The target is tumor protein 63 (p63).

Target sequence: GSYPTDCSIVSFLARLGCSSCLDYFTTQGLTTIYQIEHYSMDDLASLKIPEQFRHAIWKGILDHRQLHEFSSPSHLLRTPSS

Starting antibody Fv, numbered sequentially along each chain: VH: EVQLQQSGPELVKPGASVKVSCKASGYTFTDYKIYWVKQNHGESLEWIAYIYPYRGILFYNQKFQGKATVTLDKSSSTAFMHLNSLTSEDSAVYYCARRDNGIFFWGQGTLVTVSA VL: QAVVTQESALTTSPGETVTLTCRSSTGAVTTDHYANWVQEKPDHLFSGLIGVENKRAPGVPARFSGSLTGDKAVLTITGAQTEDEAIYFCALDYGFGTVFGGGTKLTVL

A model of the two together, with the target as the first chain:
């Protein structure tokens, strides 16, 4: 069987020590890291995230990208088989 | 140092297509959005499209849907814009630009001239 | 379909303070529009000047400042120099797109 992976933004921010930033994401309907994995610093500023947290969050996104760089997007996002 | 090097000028006939390239250097290509911008007759600027190079996520200005197609090659850190079915109204200077916190870092521009 | 409006031309003198404005057809310009400013000098030399939160790009002189004043974005040049003669564009974000103003031709005499 497959193991669910907790890809919630809640868990992502907690691992970064940035849990105080959760509301900046949830007010925009952002709940999973996959929704933000392409974000640049420009996009984080657009969410109004305080400057002192932006670099940590961006590094967290870049680290996420590196962990998944050896996996194709189709490997990460499975469609139901018919 | 951040640089965006664009391909050279194009002189083409109506109905032809062109492909403009934009080679990025001096930074990690997948970290920033790349915009394509049209400058009409040395005057107004119009955004055409932007791309997130990480996964190739594209956003087009509706006015350029069907006219422009943006692609990229991550291995060469190069973005491309293909313009089809050219008319004299497509004659312009086309720019690529990297956006970082609202600051655009511009390529040198590519002059496209459509002449019968 | 938003339209971004700037003065078409302004004339100033060296040492003077000049203010360039940027208006949105959709209403007041707010921090959600992420107003930013671009300079075009002769030979199609485009340079970003001011970005998000009115931050100056590296190498941009302190005489350039951005602000939101009333219902518009404003670029202020405090103590204009002759080399500031250029065309200045503002750009505003609208969702997933960016709209440029028509540009202001600044002449410094």
């Amino acid at each position: 069987g497959s193991y669910p992976t907790d890809c919630s933004i809640v868990s992502f921010l907690a691992r970064l020590g940035c849990s105080s930033c959760l509301d900046y994401f949830t007010t925009q309907g952002l709940t999973t890291i996959y929704q933000i994995e392409h974000y640049s610093m420009d996009d984080l500023a657009s969410l109004k995230i305080p400057e002192q947290f932006r670099h940590a969050i961006w590094k967290g996104i870049l680290d996420h990208r590196q962990l998944h760089e050896f996996s194709s997007p189709s490997h990460l996002l499975r469609t139901p088989s018919s | 140092e951040v640089q965006l090097q664009q391909s050279g000028p194009e002189l083409v006939k109506p109905g032809a297509s062109v492909k403009v390239s934009c080679k990025a250097s001096g930074y990690t290509f997948t970290d920033y959005k790349i915009y394509w911008v049209k400058q009409n007759h040395g005057e107004s600027l119009e955004w055409i499209a932007y791309i997130y190079p990480y996964r190739g996520i594209l956003f087009y200005n509706q006015k350029f849907q069907g006219k422009a197609t943006v692609t990229l090659d991550k291995s060469s850190s190069t973005a491309f814009m293909h313009l089809n079915s050219l008319t004299s109204e497509d004659s312009a200077v086309y720019y690529c630009a990297r956006r970082d916190n609202g600051i655009f870092f511009w390529g040198q521009g590519t002059l496209v001239t459509v002449s019968a | 379909q938003a339209v971004v409006t700037q003065e078409s031309a302004l004339t100033t003198s060296p040492g003077e303070t000049v203010t360039l404005t940027c208006r949105s057809s959709t209403g007041a310009v707010t921090t959600d529009h992420y107003a930013n400013w671009v300079q075009e000098k002769p030979d199609h030399l485009f340079s970003g000047l001011i970005g998000v939160e009115n931050k100056r790009a590296p190498g941009v002189p302190a005489r350039f400042s951005g602000s939101l004043t009333g219902d518009k974005a404003v670029l202020t040049i405090t103590g204009a120099q002759t080399e500031d003669e250029a065309i200045y564009f503002c750009a505003l974000d609208y969702g997933f797109g960016t709209v440029f103003g028509g540009g202001t031709k600044l002449t410094v005499l």

All structures and outcomes here are computed rather than measured, so read every effect on binding as a prediction.

## Heavy-chain D100E

Problem: Were the binder to carry heavy-chain D100E, how would it fare relative to its parent, the starting design?

Solution: Likely worse, so the parent stays. This CDR-H3 residue only grazes target D42, whether it is aspartate or glutamate. The visible change lies elsewhere, as heavy-chain K33 stops resting against that same target residue. Since the charge is conserved, the extra length may be what unsettles the neighboring side chains.

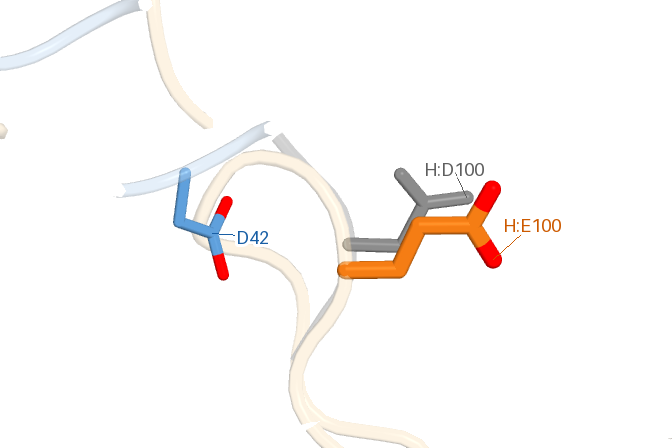
Heavy-chain D100E beside target D42, with the old side chain in gray, the new one in orange and the target residue in blue. The close-ups each come from a single predicted structure, whose polar contacts are dashed; some don't hold up in repeat predictions, and the text doesn't count them.

## Heavy-chain Y54S

Problem: Does heavy-chain Y54S reduce binding to the target?

Solution: Yes, it is predicted to reduce it sharply, and the mutation is dropped. In the parent, this CDR-H2 tyrosine lies against target E37, H38 and R65. The variant cannot be placed reliably on the target, so its contacts are unknown. Serine is probably too small to cover the surface that the aromatic ring spans.

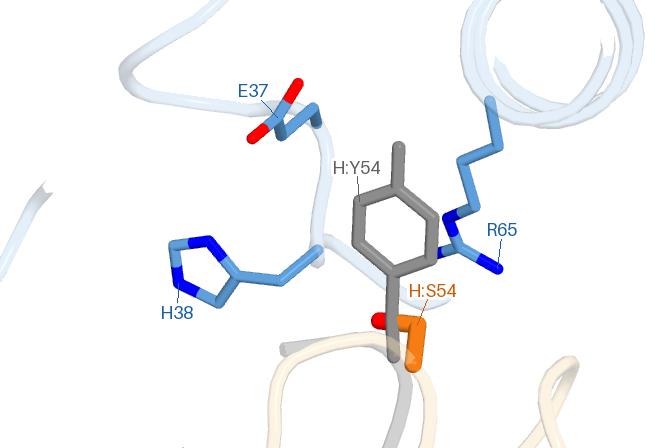
Heavy-chain Y54S with target E37, H38 and R65.

## Light-chain D32V

Problem: If the light-chain D32V variant were made, would it lose grip on the target?

Solution: Yes, its grip is expected to loosen, so the parent is kept. The CDR-L1 aspartate forms a salt bridge with target K48. Valine still touches that lysine but has no charge to pair with it, which suggests that nonpolar contact is a poor substitute for electrostatic attraction here.

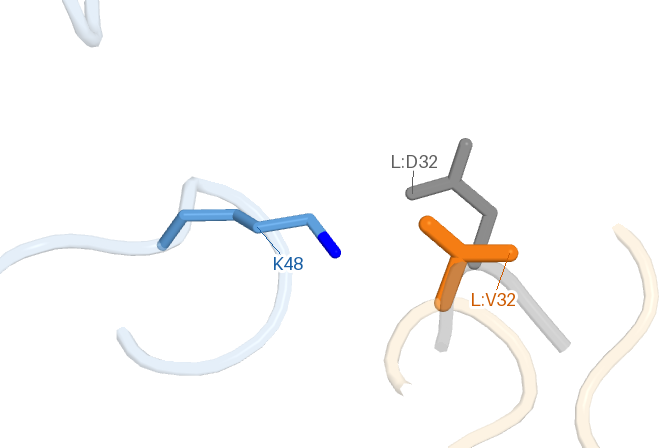
Light-chain D32V next to target K48.

## Heavy-chain K33D

Problem: Can I order heavy-chain K33D without worrying about losing binding?

Solution: No, predicted binding drops steeply, and the parent stands. This CDR-H1 lysine rests on target D42 and forms salt bridges with both D42 and D43. No dependable bound structure emerges for the variant. A likely cause is that aspartate puts a negative charge opposite two acidic residues, turning attraction into repulsion.

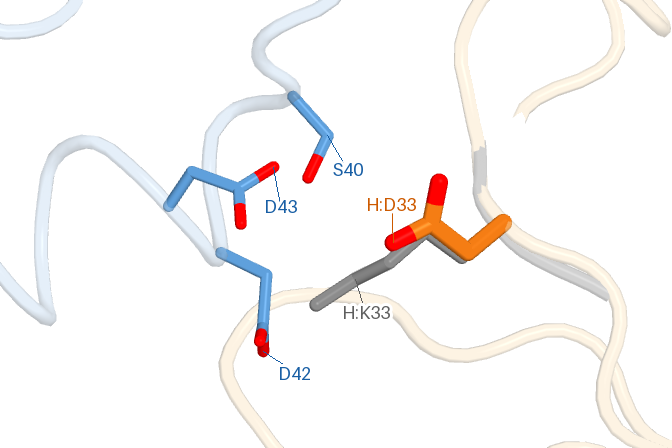
Heavy-chain K33D laid onto the parent's pose, with target S40, D42 and D43.

## Heavy-chain K33R

Problem: Were the binder to carry heavy-chain K33R, how would it compare with the parent?

Solution: It is predicted to bind better, and this variant becomes the parent. Whereas lysine pairs with target D42 and D43, arginine shows only the salt bridge to D43, so the contacts do not explain the gain. Arginine does preserve the positive charge, and its broad guanidinium group may suit the geometry of this acidic patch.

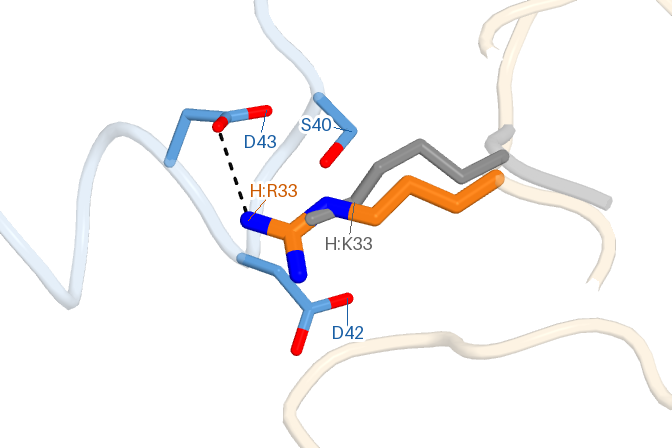
Heavy-chain K33R with target S40, D42 and D43.

## Heavy-chain Y32K

Problem: Does heavy-chain Y32K reduce binding to the target?

Solution: Yes, computed binding falls a long way, and the mutation is discarded. This CDR-H1 tyrosine touches target W58 in the starting design but has no persistent target contact in the current parent. The variant's placement is uncertain, so contacts offer no explanation. Perhaps the ring supports the shape of the loop in a way that a flexible, charged lysine cannot.

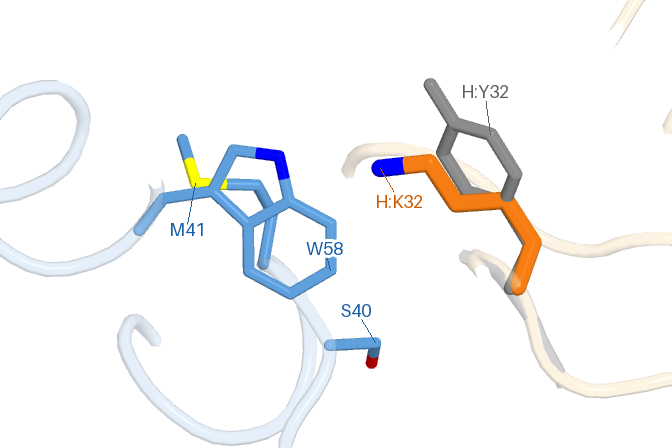
Heavy-chain Y32K superimposed on the parent's pose, with target S40, M41 and W58.

## Light-chain E53R

Problem: If the light-chain E53R variant were made, would it lose grip on the target?

Solution: Yes, its modelled grip loosens greatly, so the parent remains. The CDR-L2 glutamate has mixed surroundings, with a salt bridge to target R54 and the like charge of target E51 close by. The variant settles into no trustworthy binding arrangement. Although arginine could in principle pair with target E51, a bulky positive group may instead crowd the site and repel target R54.

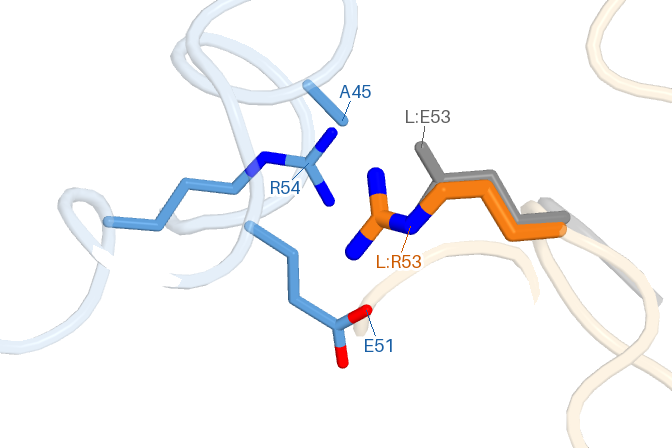
Light-chain E53R laid onto the parent's pose, with target A45, E51 and R54.

## Heavy-chain D31S

Problem: Can I order heavy-chain D31S without risking a loss of binding?

Solution: No, binding is expected to drop a great deal, and the parent is retained. This CDR-H1 aspartate lies against target W58 and L62 and forms a salt bridge with target R65. Serine keeps only the contact with the tryptophan. The lost charge pairing and the smaller contact surface may both contribute.

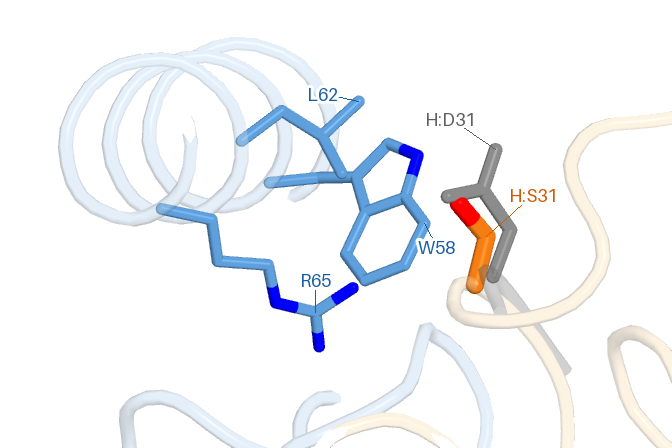
Heavy-chain D31S with target W58, L62 and R65.

## Heavy-chain Y32N

Problem: Were the binder to carry heavy-chain Y32N, how would it fare relative to the parent?

Solution: Likely worse, so the tyrosine stays. Neither side chain holds a steady contact with the target, but other positions change. Heavy-chain D31 loses its salt bridge to target R65, heavy-chain R99 loses both its packing and its salt bridge with target D42, and heavy-chain D100 now sits near the like charge of target D42. This suggests that the tyrosine helps hold CDR-H1 and CDR-H3 in place, which would also fit the result with lysine.

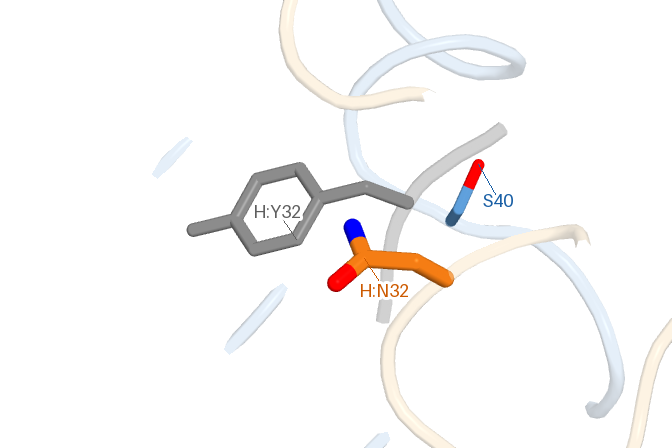
Heavy-chain Y32N with target S40.

## Heavy-chain Y52R

Problem: Does heavy-chain Y52R reduce binding to the target?

Solution: No, it is predicted to increase it, and the mutation joins heavy-chain K33R in the new parent. The CDR-H2 tyrosine contacts target H38 and D43, with a hydrogen bond to the latter. Arginine touches both, reaches target Y39, hydrogen-bonds to H38 and forms a salt bridge with D43.

Elsewhere, new packing appears between heavy-chain R33 and target D42, heavy-chain R55 and target H38, and light-chain D32 and target K48. Light-chain T31 loses its hydrogen bond to target K48, and light-chain Y34 lets go of target S46. The better charge match at the acidic patch plausibly outweighs those losses.

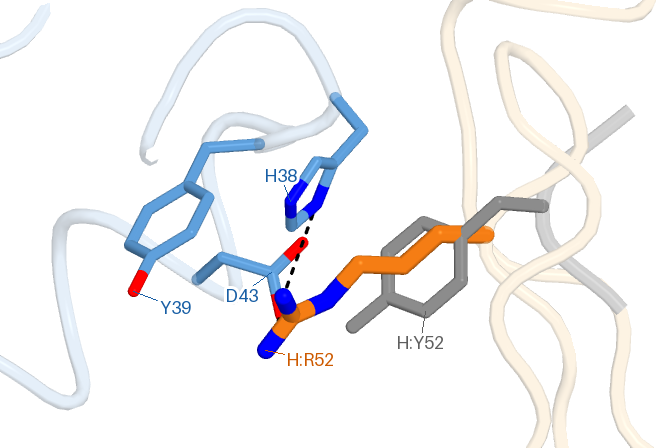
Heavy-chain Y52R with target H38, Y39 and D43.

## Heavy-chain N101D

Problem: If the heavy-chain N101D variant were made, would it lose grip on the target?

Solution: No, its predicted grip stays about the same, and the parent is unchanged. Either residue at this CDR-H3 position makes a backbone hydrogen bond to target D42. Aspartate adds contact with target M41 and a salt bridge to target R54, while light-chain Y34 touches target S46 again. However, the new negative charge also lies near target D42, and repulsion may cancel the gains.

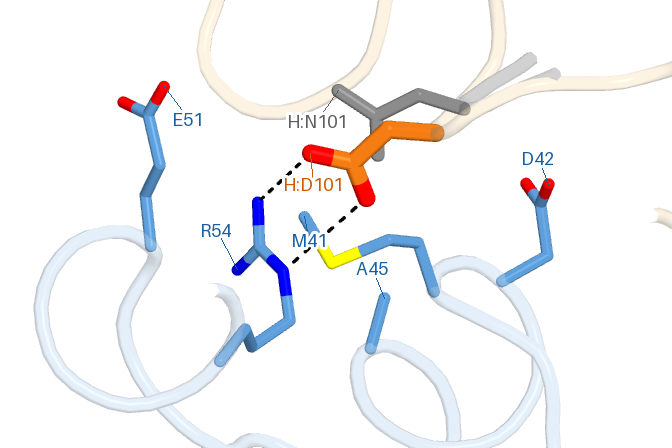
Heavy-chain N101D with target M41, D42, A45, E51 and R54.

## Light-chain E53G

Problem: Can I order light-chain E53G without worrying about losing binding?

Solution: Yes, binding is expected to hold roughly steady, though the mutation is not carried forward. Glycine has no lasting target contact, giving up the salt bridge to target R54 but also escaping the like charge of target E51. Heavy-chain R33 gains a hydrogen bond to target S46. These effects seem to balance, suggesting that arginine's penalty at this light-chain position comes from what it introduces more than from the missing glutamate.

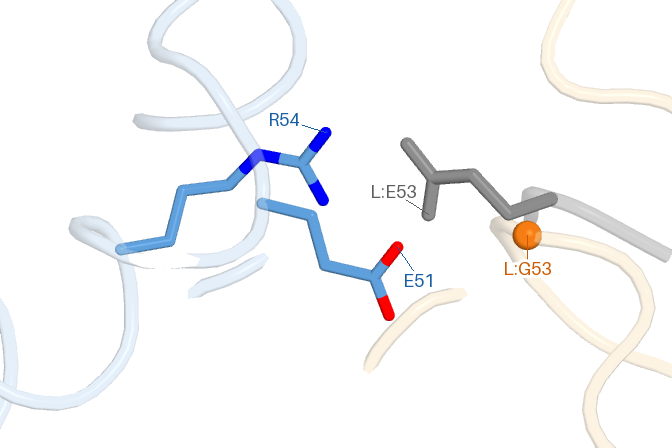
Light-chain E53G with target E51 and R54.

## Light-chain V52I

Problem: Were the binder to carry light-chain V52I, how would it compare with the parent?

Solution: Its computed binding is better, and it takes over as the parent. Valine in CDR-L2 only brushes target D42 and R54, and isoleucine touches target A45 and R54 just as lightly. The benefit may therefore be indirect: heavy-chain R33 gains a hydrogen bond to target S46, and heavy-chain N101 settles against target M41. The added bulk possibly nudges neighboring loops into a closer fit.

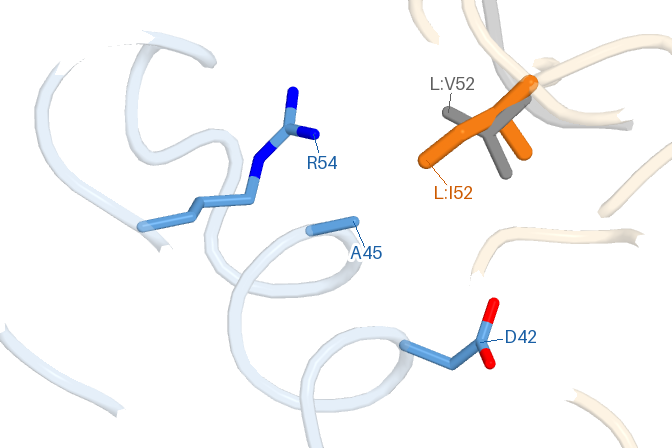
Light-chain V52I with target D42, A45 and R54.

## Heavy-chain Y54N

Problem: Does heavy-chain Y54N reduce binding to the target?

Solution: Yes, the predicted reduction is large, and the parent stays. Asparagine keeps the tyrosine's contacts with target H38 and R65 but no longer reaches target E37. Taken with the serine variant, this suggests that a small polar side chain cannot replace the reach and broad face of the ring.

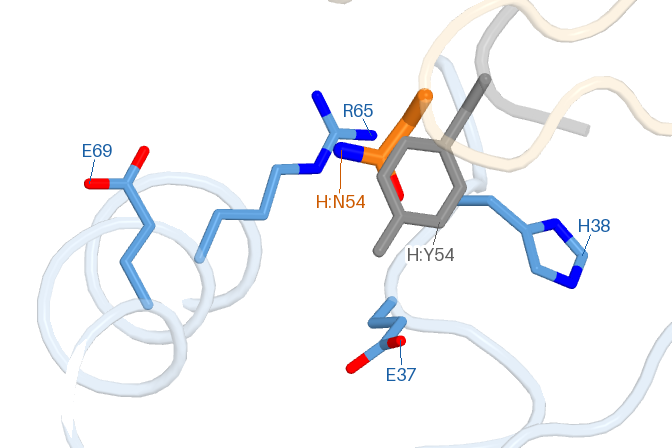
Heavy-chain Y54N with target E37, H38, R65 and E69.

## Heavy-chain R52Y

Problem: If the heavy-chain R52Y variant were made, would it lose grip on the target?

Solution: Yes, its grip is expected to loosen, so arginine is kept. The restored tyrosine contacts target H38 and hydrogen-bonds to target D43, but lacks arginine's salt bridge, its hydrogen bond to target H38 and its contact with target Y39. The binder also shifts: heavy-chain R33 loses its packing against target D42 and its hydrogen bond to target S46, while heavy-chain N101 leaves target M41. The reversal supports arginine's value with light-chain I52 present too.

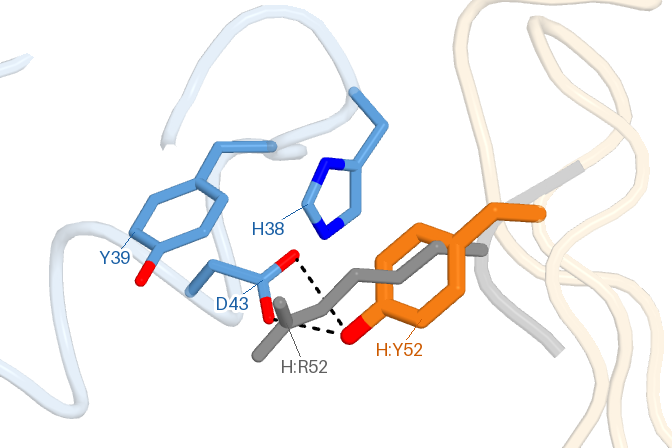
Heavy-chain R52Y with target H38, Y39 and D43.

## What this target wants

The best design carries heavy-chain K33R, heavy-chain Y52R and light-chain V52I. It is predicted to bind far better than the starting design, and its interface is modelled with confidence.

Final sequence: VH: EVQLQQSGPELVKPGASVKVSCKASGYTFTDYRIYWVKQNHGESLEWIAYIRPYRGILFYNQKFQGKATVTLDKSSSTAFMHLNSLTSEDSAVYYCARRDNGIFFWGQGTLVTVSA VL: QAVVTQESALTTSPGETVTLTCRSSTGAVTTDHYANWVQEKPDHLFSGLIGIENKRAPGVPARFSGSLTGDKAVLTITGAQTEDEAIYFCALDYGFGTVFGGGTKLTVL

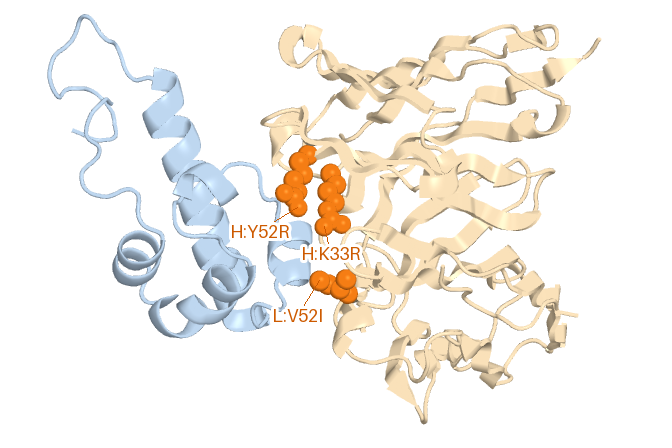
The whole final complex, with the target in pale blue, the binder in pale orange and the side chains that differ from the start as orange spheres.

The predictions favor positive charge facing target D42 and D43, supplied by heavy-chain R33, R52 and R99. They also favor acidic partners for two basic residues, with heavy-chain D31 opposite target R65 and light-chain D32 opposite target K48. Tyrosine is preferred at heavy-chain 54, where it spans target E37, H38 and R65, and at heavy-chain 32, where it touches target W58 in the final design and may brace the loops. At light-chain 52, isoleucine is favored over valine despite little direct contact.

The predictions argue against negative charge at heavy-chain 33, small polar replacements for either tyrosine, lysine at heavy-chain 32, and neutralizing either acidic partner. Glutamate at heavy-chain 100 and arginine at light-chain 53 are also disfavored. A salt bridge to target R54, whether from heavy-chain 101 or light-chain 53, brings little predicted benefit, probably because each acid also sits beside a negative charge on the target.